Target, a universal stress protein from a Rubrobacteraceae bacterium: MSDFPAKILVATDGSEDAMLAARTAISLVHDTGAELHIVHVGPKHVYPPPTAGPTPPTGTDQELRQEAQGVLDWQVNEIKKAGGEITKAHLRMGRPSEEILHLSEEITAGLIVVGNQGLGRGFSRMRRFLMGSVSEKVSRYARCSVMVVRRDLYERPPT

Starting binder, a 115-residue nanobody: EVQLVESGGGLVQTGDSLRLSCAASGSISFILISAWFRQAPGKQRELVARVDVYGRADYADFAKVRFTISRDTAKQTVYLQMSSLRPEDTAVYYCAVAVFRDTYWGQGTQVTVSS

This is the structural model for those sequences.
Amino acid sequence: MSDFPAKILVATDGSEDAMLAARTAISLVHDTGAELHIVHVGPKHVYPPPTAGPTPPTGTDQELRQEAQGVLDWQVNEIKKAGGEITKAHLRMGRPSEEILHLSEEITAGLIVVGNQGLGRGFSRMRRFLMGSVSEKVSRYARCSVMVVRRDLYERPPT
Amino acid sequence: EVQLVESGGGLVQTGDSLRLSCAASGSISFILISAWFRQAPGKQRELVARVDVYGRADYADFAKVRFTISRDTAKQTVYLQMSSLRPEDTAVYYCAVAVFRDTYWGQGTQVTVSS
């Protein structure tokens, strides 16, 4: 029996760091024959911040789910372009770390792969860190191994 | 090619409000983050506000109370509502959007706040 996990779960928010995580998982699947599972977690609710005017809550449940499905679909397409064979793509709605952890137990994943940072990396000058909170919580509470994929500093010029 | 076009800038007095708009001139298949930056003369460009695909917003400290970022996904348009404007808000305001690895920038719109 192989000791390597039979199922790898990649969490994605559509960011560049999430795609780096996905590329690493593709390589692991190619080397081991593990199943490749992808999850995106969209929010159940979005409340506007308190600001200088009334702003209604954005998005209905259906609109939020459609946006989340779009992020998942786009990431799945990028993984396929990179040569990844996806066993299953999962859309979840809720708190990212909680849904990732729950799904990992539901499918009995042996490895969770996440990027170090989220969507804030979409603007390199906008280094507003929601700072690995998902990767930190997943690493802390997962009952299986967690791989946090970081960008190689020696290959990426400072921005 | 996609181009972003800012509008709504101008000369106003301290205490006034302005609403900046930024519209895409082409079709963008999926916007992950929309943002407003500003650059005053002799200063570095700085983030004012950003909003993600879900409408979750983050603000610079100077903007948290007085400015509101919003978006209209159907029109591919992002807005910055600015209130209680001060002379130190005088700057060129730029919009930017991120689509995966691509970042698109607008040409900027001047906001000048007089005493």

The site spans two target helices, which carry Glu16, Met19 and the stretch from Glu67 to Trp74, along with a strand at His40 and a loop bearing Leu119 and Phe123. The nanobody engages it mainly through its three binding loops, CDR1 to CDR3. Numbering is sequential along each chain and follows no antibody scheme. All structures and outcomes here are computed predictions, unverified by experiment.

## Design 1: Tyr54Gln

Tyr54, in CDR2, hydrogen-bonds to target His40 and rests against Gly42, Pro43, Glu67 and Ala68. The takeaway for Tyr54Gln is that predicted binding deteriorates. The variant has no reliable placement, so its contacts are unknown. Glutamine can form hydrogen bonds but probably cannot fill the space of the ring. The starting sequence remains the working design.

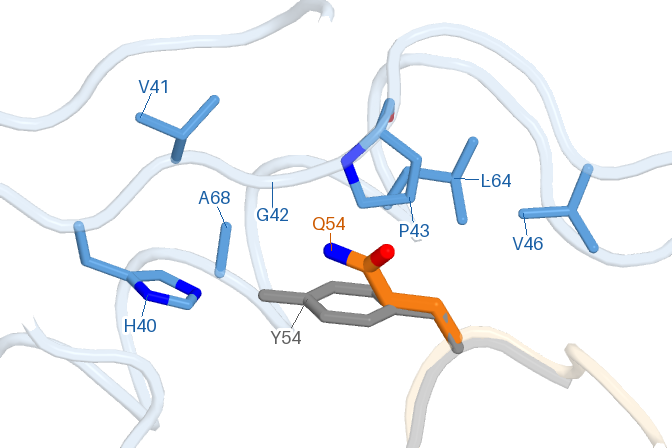
Tyr54Gln is overlaid on the earlier pose, with the old side chain gray, the new one orange, and target residues including His40, Pro43 and Ala68 blue. In every panel, a dashed line is a polar contact in that particular model; a bond that most other predictions lack is treated as absent in the text.

## Design 2: Arg56Ile

Arg56, also in CDR2, lies against target Val46. In short, Arg56Ile is predicted to weaken binding, and it is dropped. No dependable complex emerges. Although isoleucine is a natural partner for valine, the position may need arginine's reach or charge.

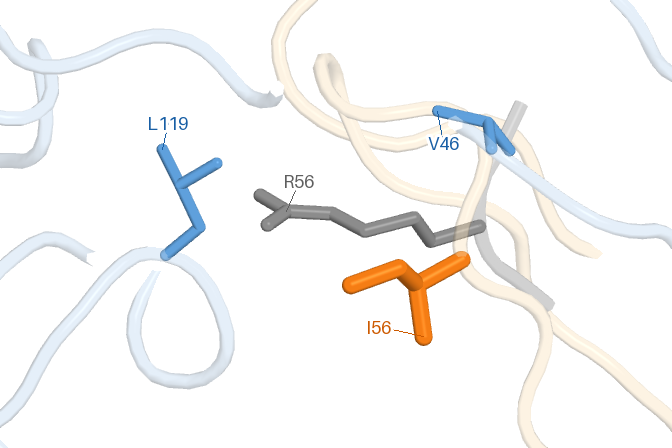
Arg56Ile is overlaid on the earlier pose near target Val46 and Leu119.

## Design 3: Ala35Phe + Tyr54Phe + Ala96Val

Ala35 in CDR1 and Ala96 in CDR3 both touch target Phe123, while Tyr54 bonds to target His40. The combination is a predicted loss for binding and is set aside. Its position on the target is uncertain. Larger side chains may crowd Phe123, and phenylalanine lacks tyrosine's hydrogen-bonding hydroxyl, but these effects cannot be separated.

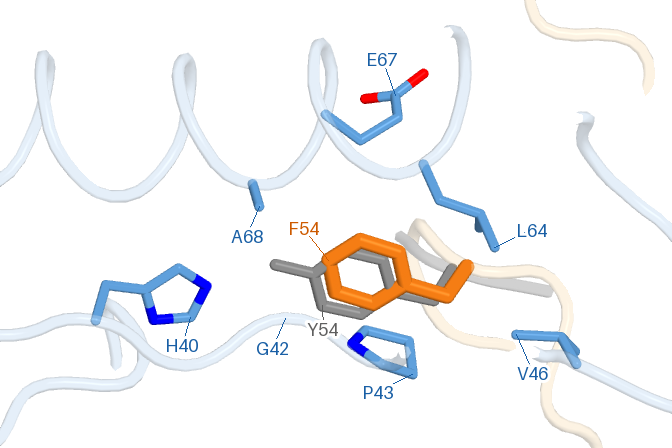
Tyr54Phe is superimposed on the earlier pose beside target His40, Pro43 and Glu67.

## Design 4: Tyr54Trp + Tyr59Arg

In CDR2, Tyr54 sits between the target's His40 strand and Glu67 helix, whereas Tyr59 only grazes target Pro49. As far as predicted binding goes, the pair is detrimental and is not kept. The model finds no convincing arrangement. Tryptophan may be too bulky for the tyrosine site, although the added charge at 59 could also contribute.

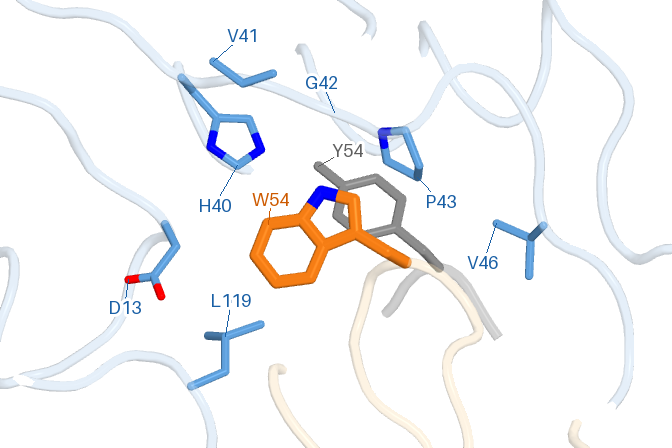
Tyr54Trp is overlaid on the earlier pose among target Asp13, His40 and Pro43.

## Design 5: Tyr54Gln + Ala96Ser

Glutamine again replaces the tyrosine at target His40, and serine replaces an alanine touching target Phe123. The takeaway is that modelled binding deteriorates, leaving the working design unchanged. The new contacts cannot be assigned. Tyr54Gln is already unfavorable alone, and serine does not rescue it.

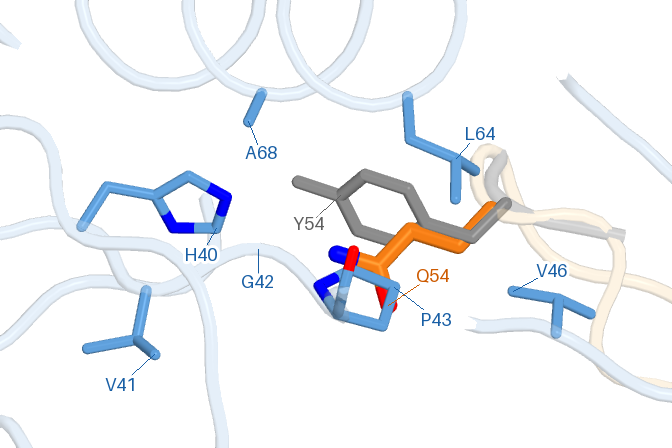
Tyr54Gln is superimposed on the earlier pose near target His40, Gly42 and Leu64.

## Design 6: Leu32Phe + Asp102Thr

Leu32 in CDR1 touches target Gly14 and Leu119, while Asp102 in CDR3 has no consistent target partner. In short, the pair is predicted to improve binding, and it becomes the working design. Phe32 keeps both contacts and adds target Trp74, while Thr102 still makes no lasting contact. Aromatic packing may explain the gain, but so may the removal of a negative charge.

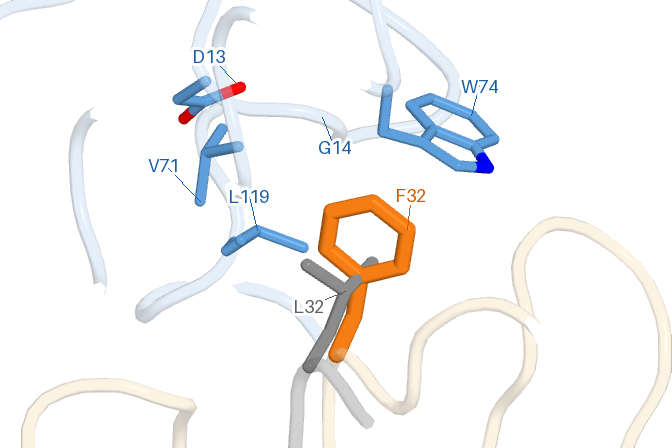
Leu32Phe is shown with target Gly14, Trp74 and Leu119.

## Design 7: Phe100Gly

Phe100, in CDR3, lies against target Met19 and Trp74. Phe100Gly is a predicted gain for binding and is carried forward. Glycine only brushes Trp74, and binder Arg101 now sits near the like-charged target Arg23, so the contacts do not explain the result. Removing the ring may relieve crowding or let the loop bend more favorably.

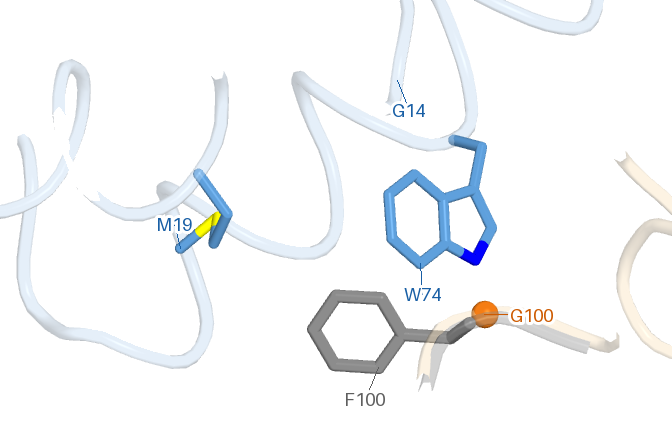
Phe100Gly is shown with target Gly14, Met19 and Trp74.

## Design 8: Phe30Ile + Phe32Leu + Arg101Leu

In CDR1, Phe30 touches target Gly70, Val71 and Trp74, and Phe32 touches target Gly14, Val71, Trp74 and Leu119. Arg101 in CDR3 forms a salt bridge with target Glu16 but lies close to Arg23. For predicted binding, the combination is beneficial, and all three replacements enter the working design.

Ile30 retains Val71 and Trp74, the restored Leu32 retains Gly14 and Trp74, and binder Val53 gains Val71. Leu101 settles against target Glu16, Met19 and Trp74. Nonpolar packing without charge repulsion plausibly outweighs the lost salt bridge, though no single replacement can be credited.

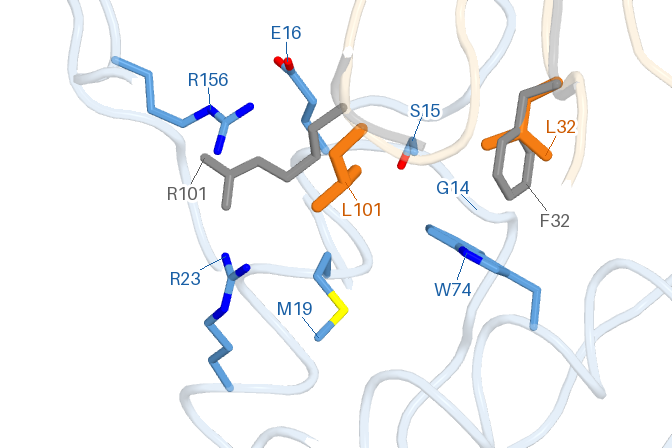
Arg101Leu and Phe32Leu are shown with target Gly14, Glu16, Met19, Arg23 and Trp74.

## Design 9: Ala98Lys

Ala98, in CDR3, is one of several binder residues around target Phe123. The takeaway for Ala98Lys is that predicted binding improves, and the replacement is kept. Lysine still contacts Phe123, presumably through its hydrocarbon stem, and the nanobody shifts. Binder Tyr54 gains a hydrogen bond between its backbone and that of target Thr58, while binder Arg56 leaves target Val46 for Pro43 and Pro57. The benefit may therefore arise indirectly, from a better-seated CDR2.

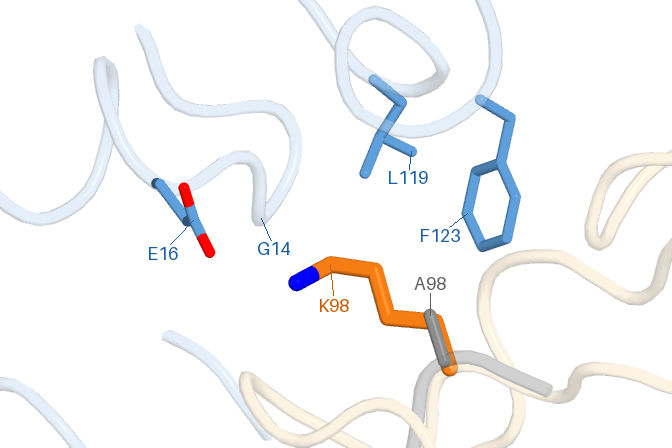
Ala98Lys is shown with target Glu16, Leu119 and Phe123.

## Design 10: Arg50Met

Arg50, in CDR2, rests on target Gly120 and hydrogen-bonds to its backbone. In short, Arg50Met is expected to weaken binding, so arginine stays. Methionine contacts target Phe123 and Phe129 instead, while binder Arg56 loses target Pro43 and binder Asp58 loses target Pro54. The new hydrophobic contacts apparently do not repay the loss of a polar anchor and other CDR2 packing.

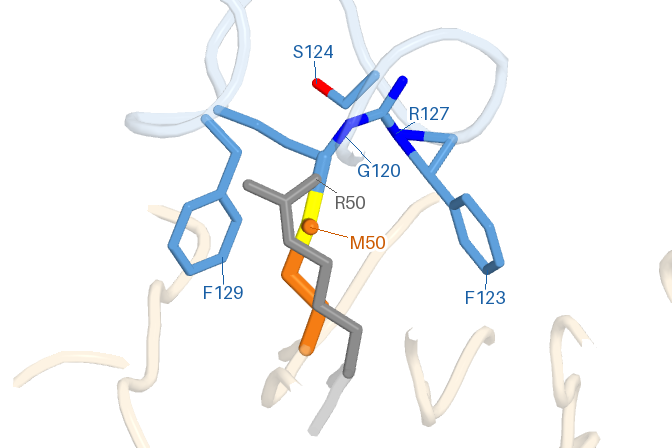
Arg50Met is shown with target Gly120, Phe123 and Phe129.

## Design 11: Leu101Asn

Leu101 in CDR3 covers target Glu16, Met19 and Trp74. Leu101Asn is a predicted loss for binding and is discarded. Asparagine keeps Trp74 and hydrogen-bonds to target Glu78, but gives up Glu16 and Met19. The nanobody moves: its Ile30 gains target Gly70, its Tyr54 loses the bond to Thr58, and its Arg56 returns from Pro43 and Pro57 to Val46. A small polar side chain probably covers this largely nonpolar patch too poorly to hold the previous orientation.

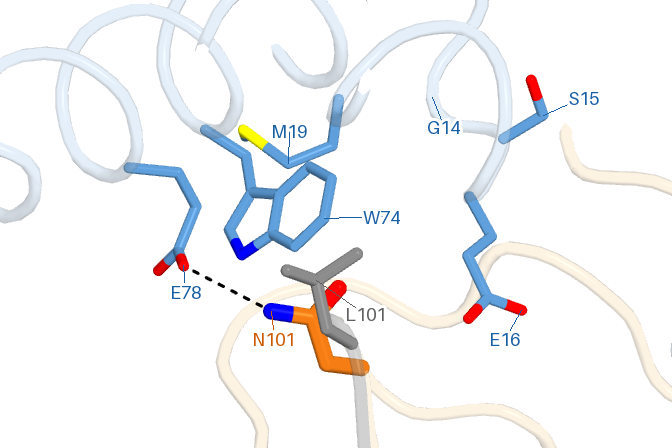
Leu101Asn is shown with target Glu16, Met19, Trp74 and Glu78.

## Design 12: Ser29Arg + Val53Glu

Ser29 in CDR1 skims target Trp74, and Val53 in CDR2 sits against target Glu67 and Val71. As far as predicted binding goes, the pair is strongly detrimental and is rejected. The binder cannot be placed reliably. Repulsion between the new glutamate and Glu67 is a plausible cause, although the arginine may share the blame.

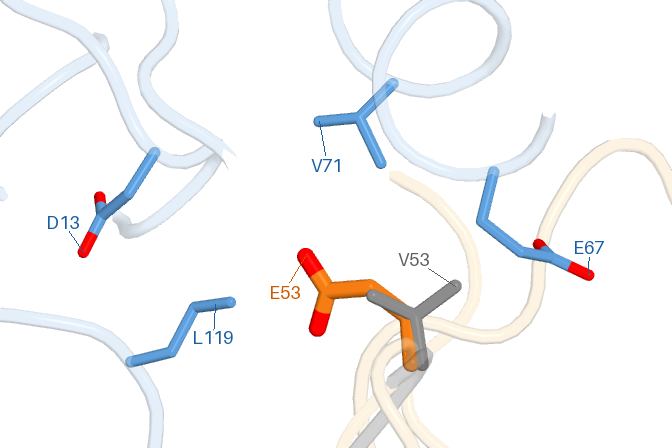
Val53Glu is overlaid on the earlier pose near target Asp13, Glu67 and Val71.

## Design 13: Ser29Leu + Tyr54Glu + Asp58Gln

Binder Tyr54 now hydrogen-bonds to target His40 and Thr58 and nestles among Pro43, Leu64, Glu67 and Ala68. Binder Ser29 grazes target Trp74, and binder Asp58 touches target Pro54. The takeaway is that predicted binding deteriorates sharply, and none of the three is kept. No trustworthy arrangement is found. Trading the ring for a negative charge near Glu67 is the likeliest problem, though its effect is not isolated.

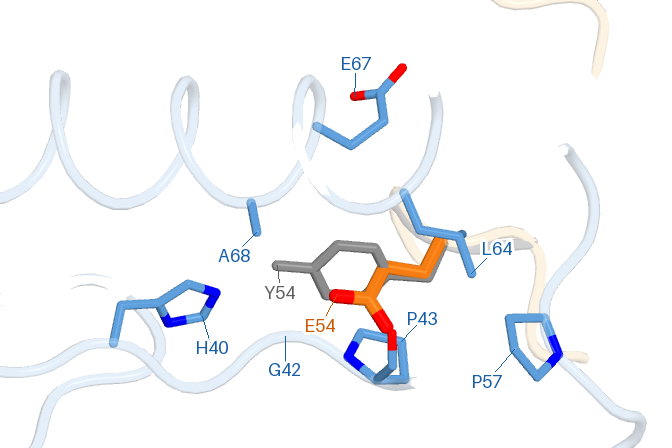
Tyr54Glu is superimposed on the earlier pose among target His40, Pro43, Leu64 and Glu67.

## Design 14: Leu32Lys + Arg50Lys + Leu101Phe

Binder Leu32 touches target Gly14, Trp74 and Leu119, binder Arg50 bonds to target Gly120, and binder Leu101 covers target Glu16, Met19 and Trp74. In short, predicted binding is far worse with this combination, and the working design stands.

Lys50 keeps the hydrogen bond and Phe101 keeps leucine's partners. Lys32 bonds to the Gly14 backbone and touches Trp74 but loses Leu119. As the nanobody shifts, its Val53 loses target Val71, its Tyr54 loses the Thr58 bond, and its Arg56 trades Pro43 for Val46. A charge in the nonpolar surroundings of position 32 may be costly, although the other replacements could also disturb the fit.

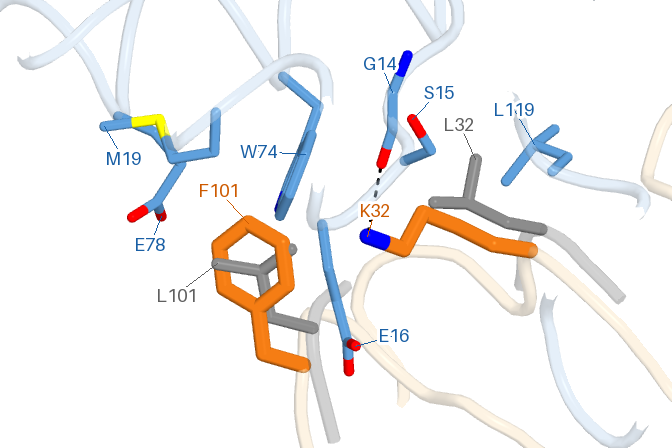
Leu101Phe and Leu32Lys are shown with target Gly14, Met19, Trp74 and Leu119.

## Design 15: Arg56Ser

Arg56 in CDR2 now lies against target Pro43 and Pro57. Arg56Ser is a large predicted loss for binding and is dropped. The geometry of the complex is unresolved. Serine is probably too short to reach the prolines and, like isoleucine earlier, lacks the positive charge.

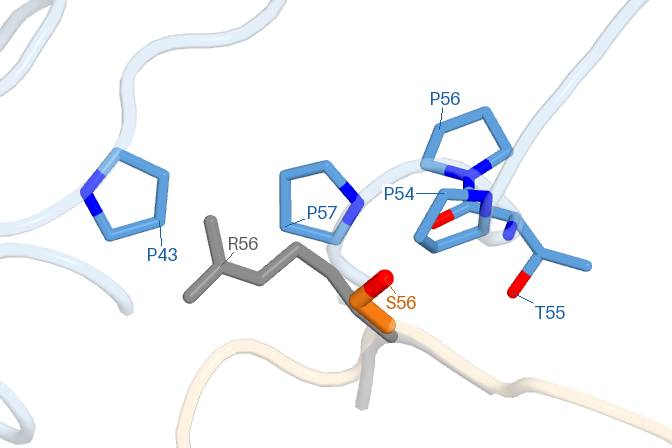
Arg56Ser is overlaid on the earlier pose near target Pro43, Thr55 and Pro57.

## Design 16: Ser29Thr

Ser29 in CDR1 makes only glancing contact with target Trp74. For predicted binding, Ser29Thr is essentially neutral, and serine is retained. Threonine touches Trp74 just as lightly, suggesting that an extra methyl group matters little at this edge of the interface.

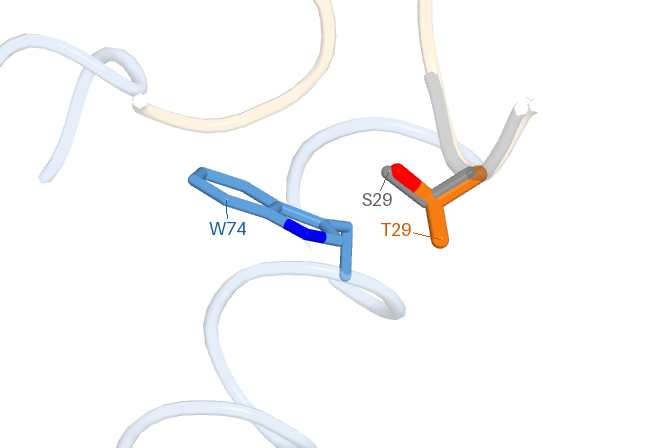
Ser29Thr is shown with target Trp74.

## The resulting design and the target's preferences

The best sequence overall is that of design 9: EVQLVESGGGLVQTGDSLRLSCAASGSISIILISAWFRQAPGKQRELVARVDVYGRADYADFAKVRFTISRDTAKQTVYLQMSSLRPEDTAVYYCAVKVGLTTYWGQGTQVTVSS

It differs from the start by Phe30Ile + Ala98Lys + Phe100Gly + Arg101Leu + Asp102Thr. Its predicted binding is far better than that of the starting nanobody, and its interface is modelled with confidence.

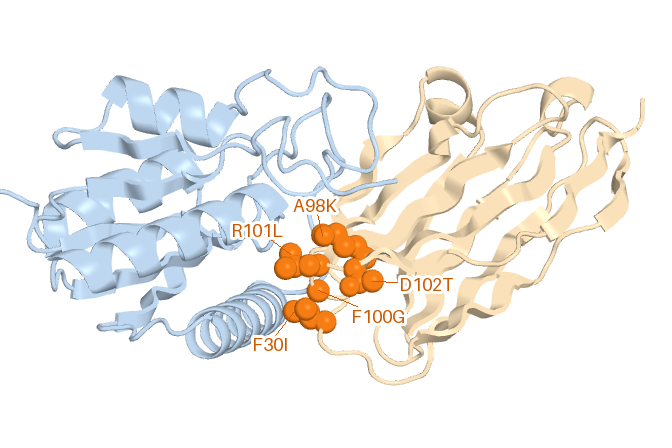
The final complex is shown with the target pale blue, the binder pale orange, and side chains that differ from the start as orange spheres.

In CDR2, the predictions favor Tyr54 at target His40, the long Arg56 against target Pro43 and Pro57, and Arg50 bonding to the target Gly120 backbone. Backbone hydrogen bonds from binder Tyr54 and Ala57 to target Thr58 and Thr55 complete this side. Along the target's helices, the predictions favor aliphatic side chains: binder Ile30, Leu32 and Leu101 around Trp74, and binder Val53 against Val71, with glycine preferred to phenylalanine at 100. Target Phe123 is enclosed by binder Ile33, Ala35, Phe37, Ala96, Lys98 and Thr103, with lysine preferred to alanine at 98.

The predictions argue against replacing Tyr54, shortening Arg56, removing the hydrogen-bond donor at 50, or placing a small polar residue at 101. Less certainly, because these replacements occur only in combinations, they also disfavor added bulk at 35 and 96, a positive charge at 32, and negative charges facing target Glu67.